A nanobody against the flagellar rod protein FlgB

How does a nanobody cover a helical surface where leucines and isoleucines lie among charged side chains? Burying hydrocarbon is favorable, but taking water away from a charge is costly unless a partner replaces it. That is the problem posed by our target, the flagellar basal body rod protein FlgB from Planctomycetota.

The target sequence: MGLSDTNVVLLSKLLDLTATKNKVIANNIANVNTPGYKKSDVSFEKELIKAVESKDIRKIQNLQESISVSNAKGTRKSGNNVDLDQELVSFYQMSDRHNIYLEILSQKFKGMIAAIQGK

The starting nanobody: QVQLQESGGGLVQPGGSLRLSCAASGSISRIIFTGWYRQAPGKQREQVATITIDGDTNYADSVKGRFTISRDNAKNTVYLQMNSLKPEDTAVYYCNAIVLIRRYKLEQSWGQGTQVTVSS

Predicted starting complex, target first:
Amino acid sequence: MGLSDTNVVLLSKLLDLTATKNKVIANNIANVNTPGYKKSDVSFEKELIKAVESKDIRKIQNLQESISVSNAKGTRKSGNNVDLDQELVSFYQMSDRHNIYLEILSQKFKGMIAAIQGK
Amino acid sequence: QVQLQESGGGLVQPGGSLRLSCAASGSISRIIFTGWYRQAPGKQREQVATITIDGDTNYADSVKGRFTISRDNAKNTVYLQMNSLKPEDTAVYYCNAIVLIRRYKLEQSWGQGTQVTVSS
């Protein structure tokens, strides 16, 4: 366990990425009725996986997500490709994942605080 | 998709022991984080114990010294050894894992839960 613990850095990055993903999903939901709207997506997994496999803390810290317009097939004549039910499910799933990362990180900090206080 | 299957729950007297198992299956490249959570009736789910890819473990204060999390990477299985069980430990216990699917995707999965009941 160190001050620059790889797992702490990874969890912190995952919290940032899931929060960003939820913002993007929320924007997609807000535009469910906007003609011509194409949903945005967040891409980070490929670069994150490489960084984790290398165990290089700096690669994890410096990882930047990319936000892009999705070319997913839409079924609407308006050109809008947002599926409200799918976006809502994704929002709740990502929120649950965010909470799990937060709980893991909180327990690690609790243990570090206790050790510093001599407990 | 990753599937988690818990086993080992049951009815036990105070002071007794149980060992929970969580076997992960599916197209798993690597398990990044895994752990045990529990939910008693009328309460929110709480984290009990976690283990990271590097083997670092953390425990809730209420179970420190009594519970031990461990894993067998060859079997993609995580264990929770529960000793000195108390009525307060009565809950449904859930396994959670954050896994790497193929090279490119992180996925979270929950097990179905296993009931642990501690009563005289």

Every structure and binding outcome here is computed, not measured. Numbering is sequential along each chain, with no antibody scheme. Each mutant is made from the best nanobody so far, the template, and compared with it.

We begin in CDR3 with N96->G, at an asparagine resting against target I100. The mutant ranks lower. Its placement is uncertain, though losing the side chain plausibly leaves a gap over I100.

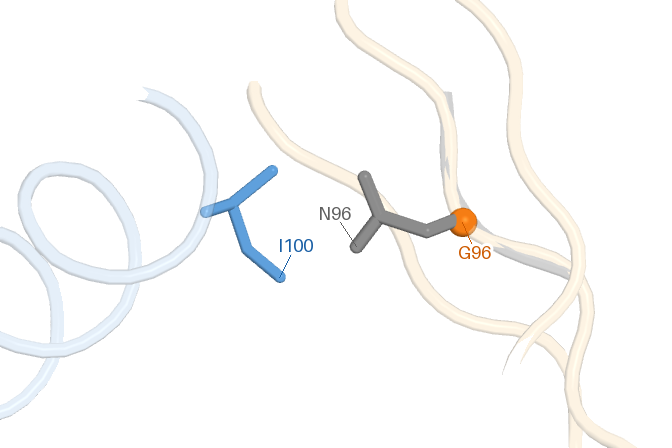
N96->G laid onto the template's pose near target I100, with the old side chain gray, the new residue orange and the target blue. Only one of the repeated predictions is pictured each time, with dashes for its possible hydrogen bonds; the discussion ignores those that don't recur across predictions.

F33->Y adds a hydroxyl to a CDR1 ring lying among target L10, L11 and I104. The predicted effect is negative. No reliable pose emerges, but a polar group may be costly in such oily surroundings.

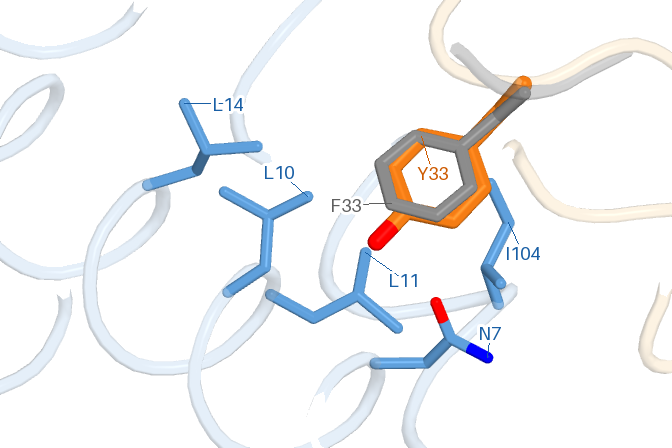
F33->Y with target N7, L10, L11, L14 and I104.

T52->F + Y104->E changes a CDR2 threonine that hydrogen-bonds to target N7 and a CDR3 tyrosine against target K46. This mutant comes out ahead in the prediction and becomes the template. F52 spans target N7, L11, I104 and K108, while E104 only grazes the surface. Binder F33 also gains target L14 and Y101, and framework R45 pairs with target E103. The new ring's broad packing is the likelier cause, although the mutations are not separated.

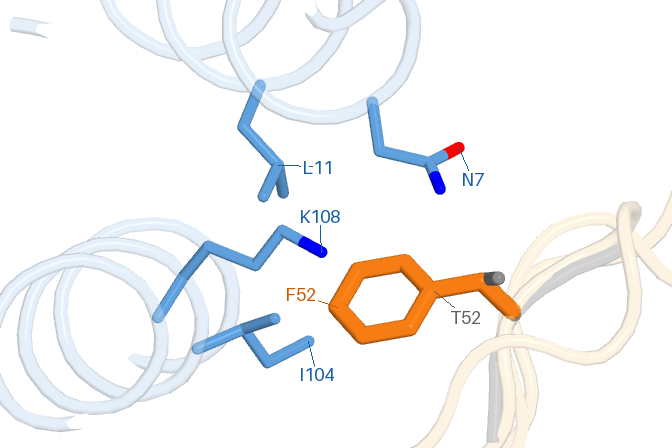
T52->F with target N7, L11, I104 and K108.

In CDR2, T50->V swaps a hydroxyl for a methyl beside target I104. It ranks higher and is kept. Valine holds the same contact, and framework Q47 now reaches that isoleucine too. A nonpolar group of similar size probably suits this neighbor better.

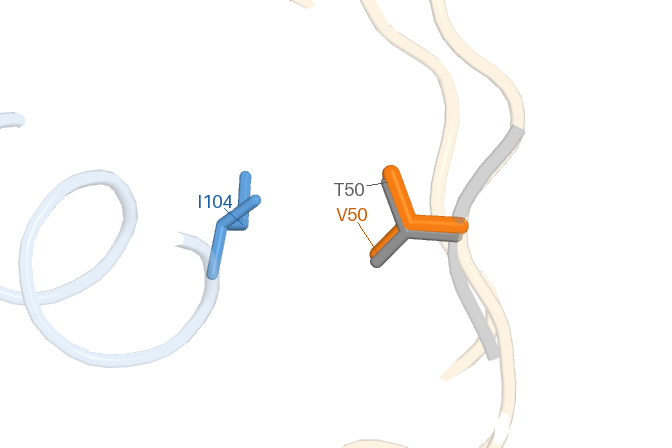
T50->V beside target I104.

Next comes R30->D + I32->M + Y59->F. In CDR1, R30 forms a salt bridge with target E53 and I32 brushes target L10; in CDR2, Y59 skims target Q107. The predicted effect is positive, and all three carry forward. D30 has no lasting contact, M32 reaches target V52, and F59 stays marginal. Methionine's reach may help, but no single mutation can take the credit.

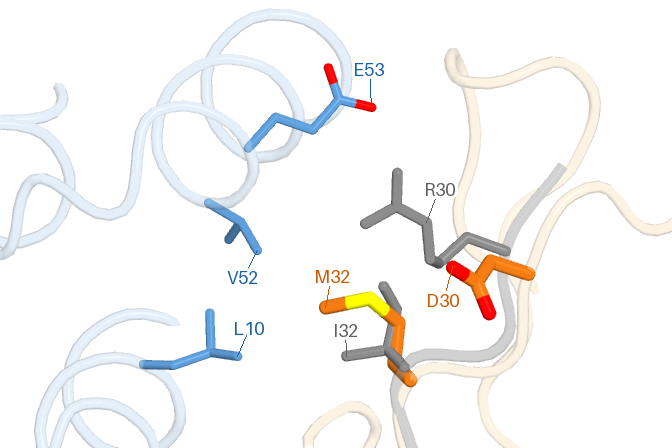
R30->D + I32->M with target L10, V52 and E53.

S29->Y enlarges a CDR1 serine that has no regular partner. The mutant ranks higher and is our new template. Tyrosine lies against target E53 and hydrogen-bonds to it, which apparently outweighs binder M32 leaving target V52.

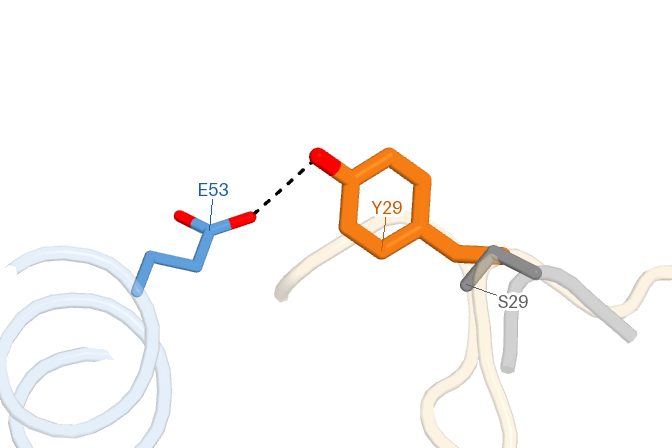
S29->Y with target E53.

Now take N58->Y + I98->Y + E107->Y. In CDR2, N58 hydrogen-bonds to the backbone of target Q107 and touches target K108. In CDR3, I98 meets target Y101, and E107 hardly reaches target R97. The combination comes out far behind in the prediction. Three bulky rings may crowd the interface, but without a dependable pose that is a guess.

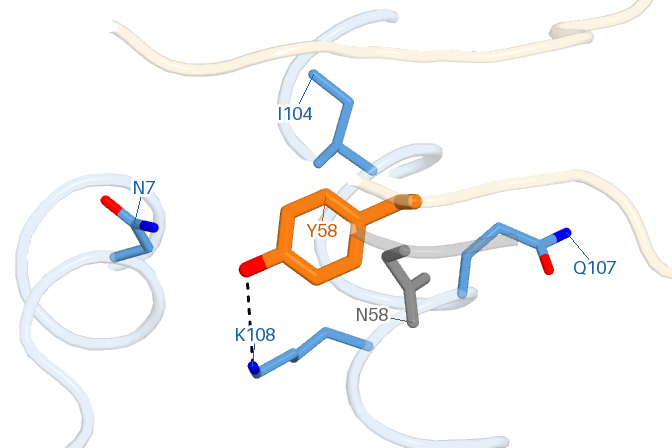
N58->Y with target N7, I104, Q107 and K108.

L106->F alters a CDR3 leucine that sits against target E45 and I49 while its backbone hydrogen-bonds to target E45 and R97. It ranks lower. The ring adds target L48, but the bond to E45 disappears and binder M32 loses target L10. The extra bulk seems to shift the surrounding fit.

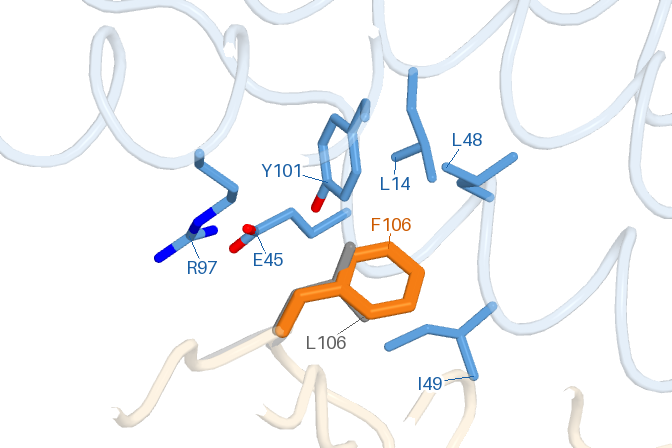
L106->F with target E45, L48, I49 and R97.

F52->D + N58->Y + E104->Y replaces the ring spanning target N7, L11, I104 and K108, the asparagine bonded to target Q107, and a peripheral glutamate. The predicted effect is strongly negative. D52 and Y58 both make polar bonds to target K108, and binder Y104 remains peripheral. However, position 52 gives up target L11 and I104, and binder Y29 and F33 lose contacts too. The new polar bonds probably cannot repay the lost packing.

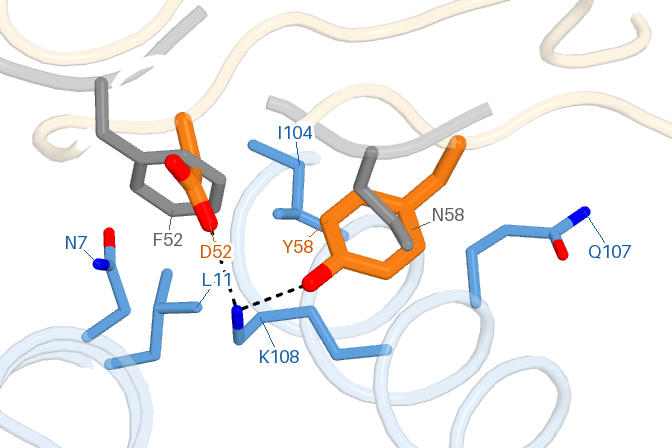
F52->D + N58->Y with target N7, L11, I104, Q107 and K108.

Back in CDR1, M32->F + F33->N changes the methionine on target L10 and the ring touching target L10, L11, L14, Y101 and I104. The pair ranks far lower and cannot be placed with confidence. A small amide in that hydrophobic cluster is the natural suspect, though F32 may contribute.

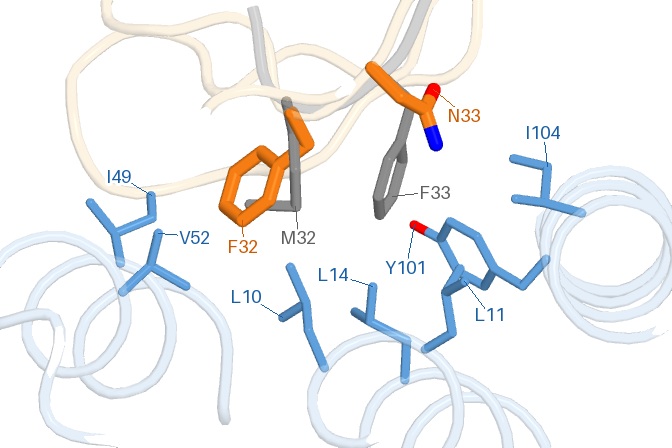
M32->F + F33->N laid onto the template's pose, with target L10, L11, L14, Y101 and I104.

Y29->N + V50->F + L106->N involves all three loops, at residues contacting target E53, I104, and the patch around E45, respectively. In the prediction it falls far behind, with no trustworthy pose. Lost packing at binder positions 29 and 106, or crowding at 50, could be responsible.

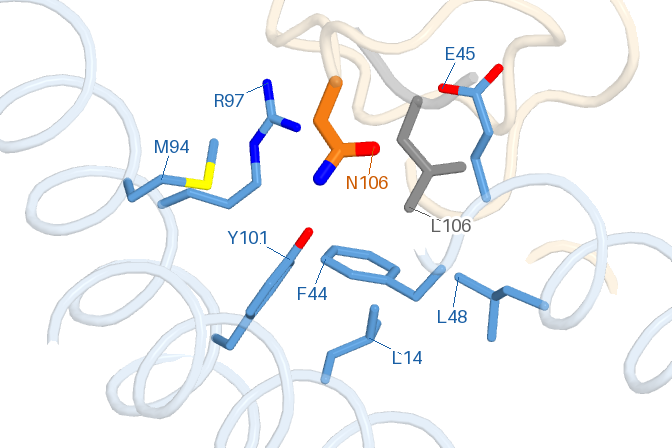
L106->N with target L14, E45, L48, R97 and Y101.

Consider D54->N + N96->Y + L100->F. D54 in CDR2 hydrogen-bonds to target N7, while the two CDR3 residues rest on target I100 and I49. The ranking is essentially unchanged, so the template stays. All three keep their partners, and F100 adds target L48. Gains may be offset by losses elsewhere, including binder F33's contacts with target L10 and L14.

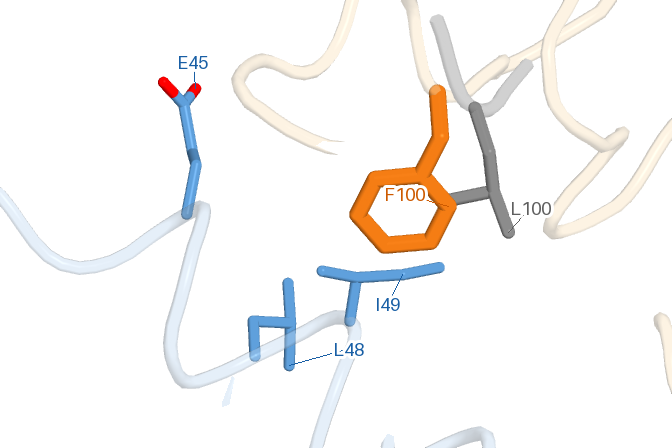
L100->F with target E45, L48 and I49.

F59->L removes a ring that only skims target Q107. The predicted effect is neutral, and we keep phenylalanine. Leucine finds no consistent partner, suggesting that this position contributes little directly.

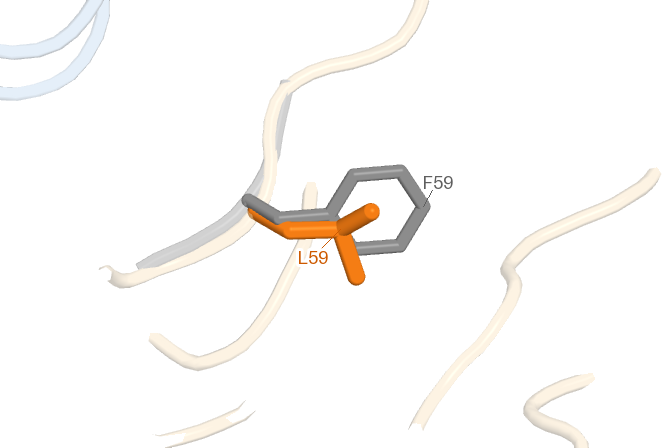
F59->L, with no target residue near enough to draw.

R103->V replaces a CDR3 arginine that forms a salt bridge with target E53. The mutant comes out behind in the prediction. Valine makes no stable contact, and binder L106 loses target I49 and its backbone bond to target E45. The charge pair may therefore help position the loop.

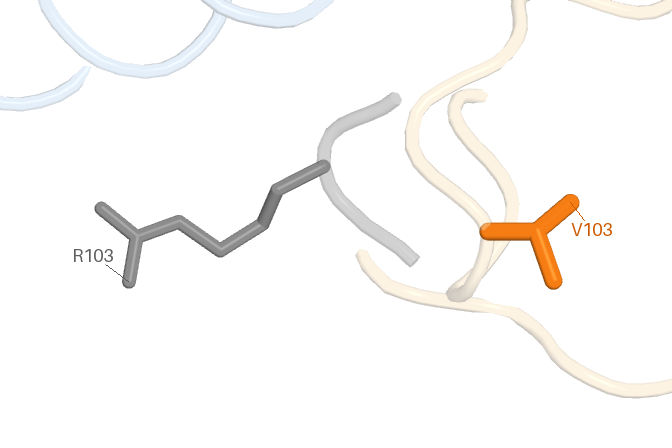
R103->V, with the template laid onto the mutant's pose and no target residue near enough to draw.

F33->L + V50->P changes the ring in the target's hydrophobic cluster and the valine on target I104. It ranks far lower, and its pose is unresolved. Leucine may underfill the space, while proline, lacking a backbone NH, may disturb the nanobody's strand.

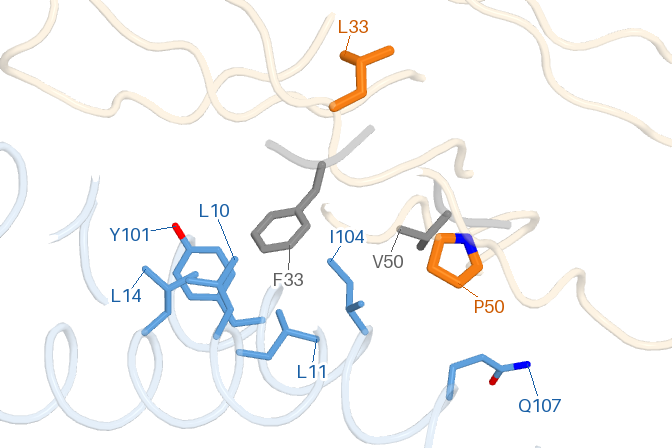
F33->L + V50->P with target L10, L11, L14, Y101 and I104.

R103->F + L106->F puts rings in place of the arginine paired with target E53 and the leucine on target E45 and I49. The predicted effect is negative. F103 merely brushes target I49; F106 adds target L14 and L48 but loses its backbone bonds. Extra packing here seems a poor substitute for those polar links.

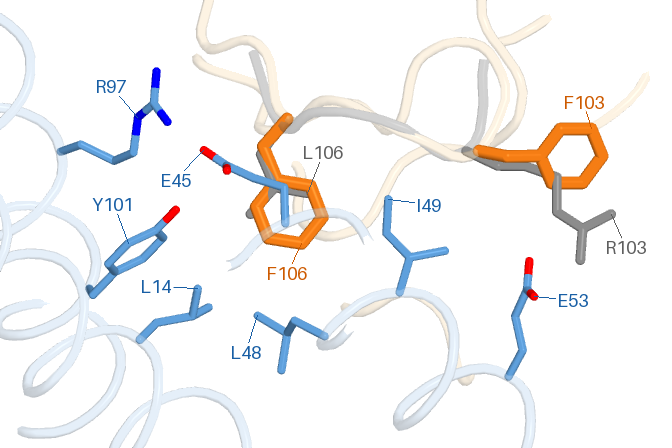
R103->F + L106->F with target L14, E45, L48, I49, E53 and R97.

The best design thus carries S29->Y + R30->D + I32->M + T50->V + T52->F + Y59->F + Y104->E. It ranks far higher than the start, with a confidently predicted interface.

Its sequence: QVQLQESGGGLVQPGGSLRLSCAASGSIYDIMFTGWYRQAPGKQREQVAVIFIDGDTNFADSVKGRFTISRDNAKNTVYLQMNSLKPEDTAVYYCNAIVLIRREKLEQSWGQGTQVTVSS

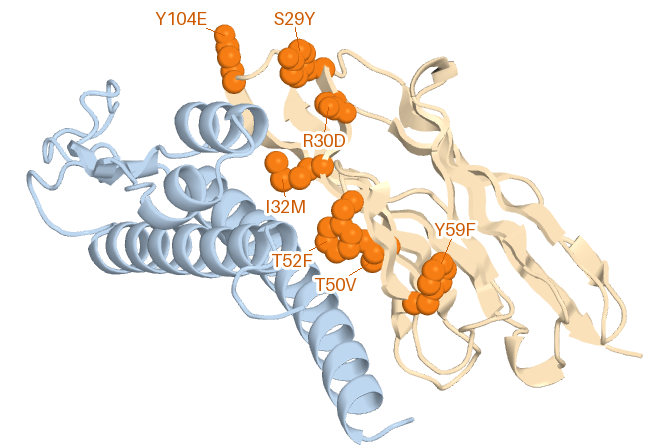
The final complex, with the target pale blue, the binder pale orange and the changed side chains as orange spheres.

So what does this target want? The predictions favor a hydrophobic center: phenylalanines at binder positions 33 and 52 over the patch around target L11 and I104, with a compact valine at 50. Beside it, binder I98 covers target Y101, and binder Y37, N96 and W110 cover target I100.

Around that center, they favor matched polar partners: binder Y29 and R103 for target E53, binder R45 for target E103, and a leucine at 106 whose backbone can bond to target E45 and R97. They argue against a hydroxyl on binder ring 33, glycine at 96, phenylalanine at 106 and losing the arginine at 103. Less directly, the combined mutants warn against shrinking the rings at 33 and 52 or trading them for polar groups.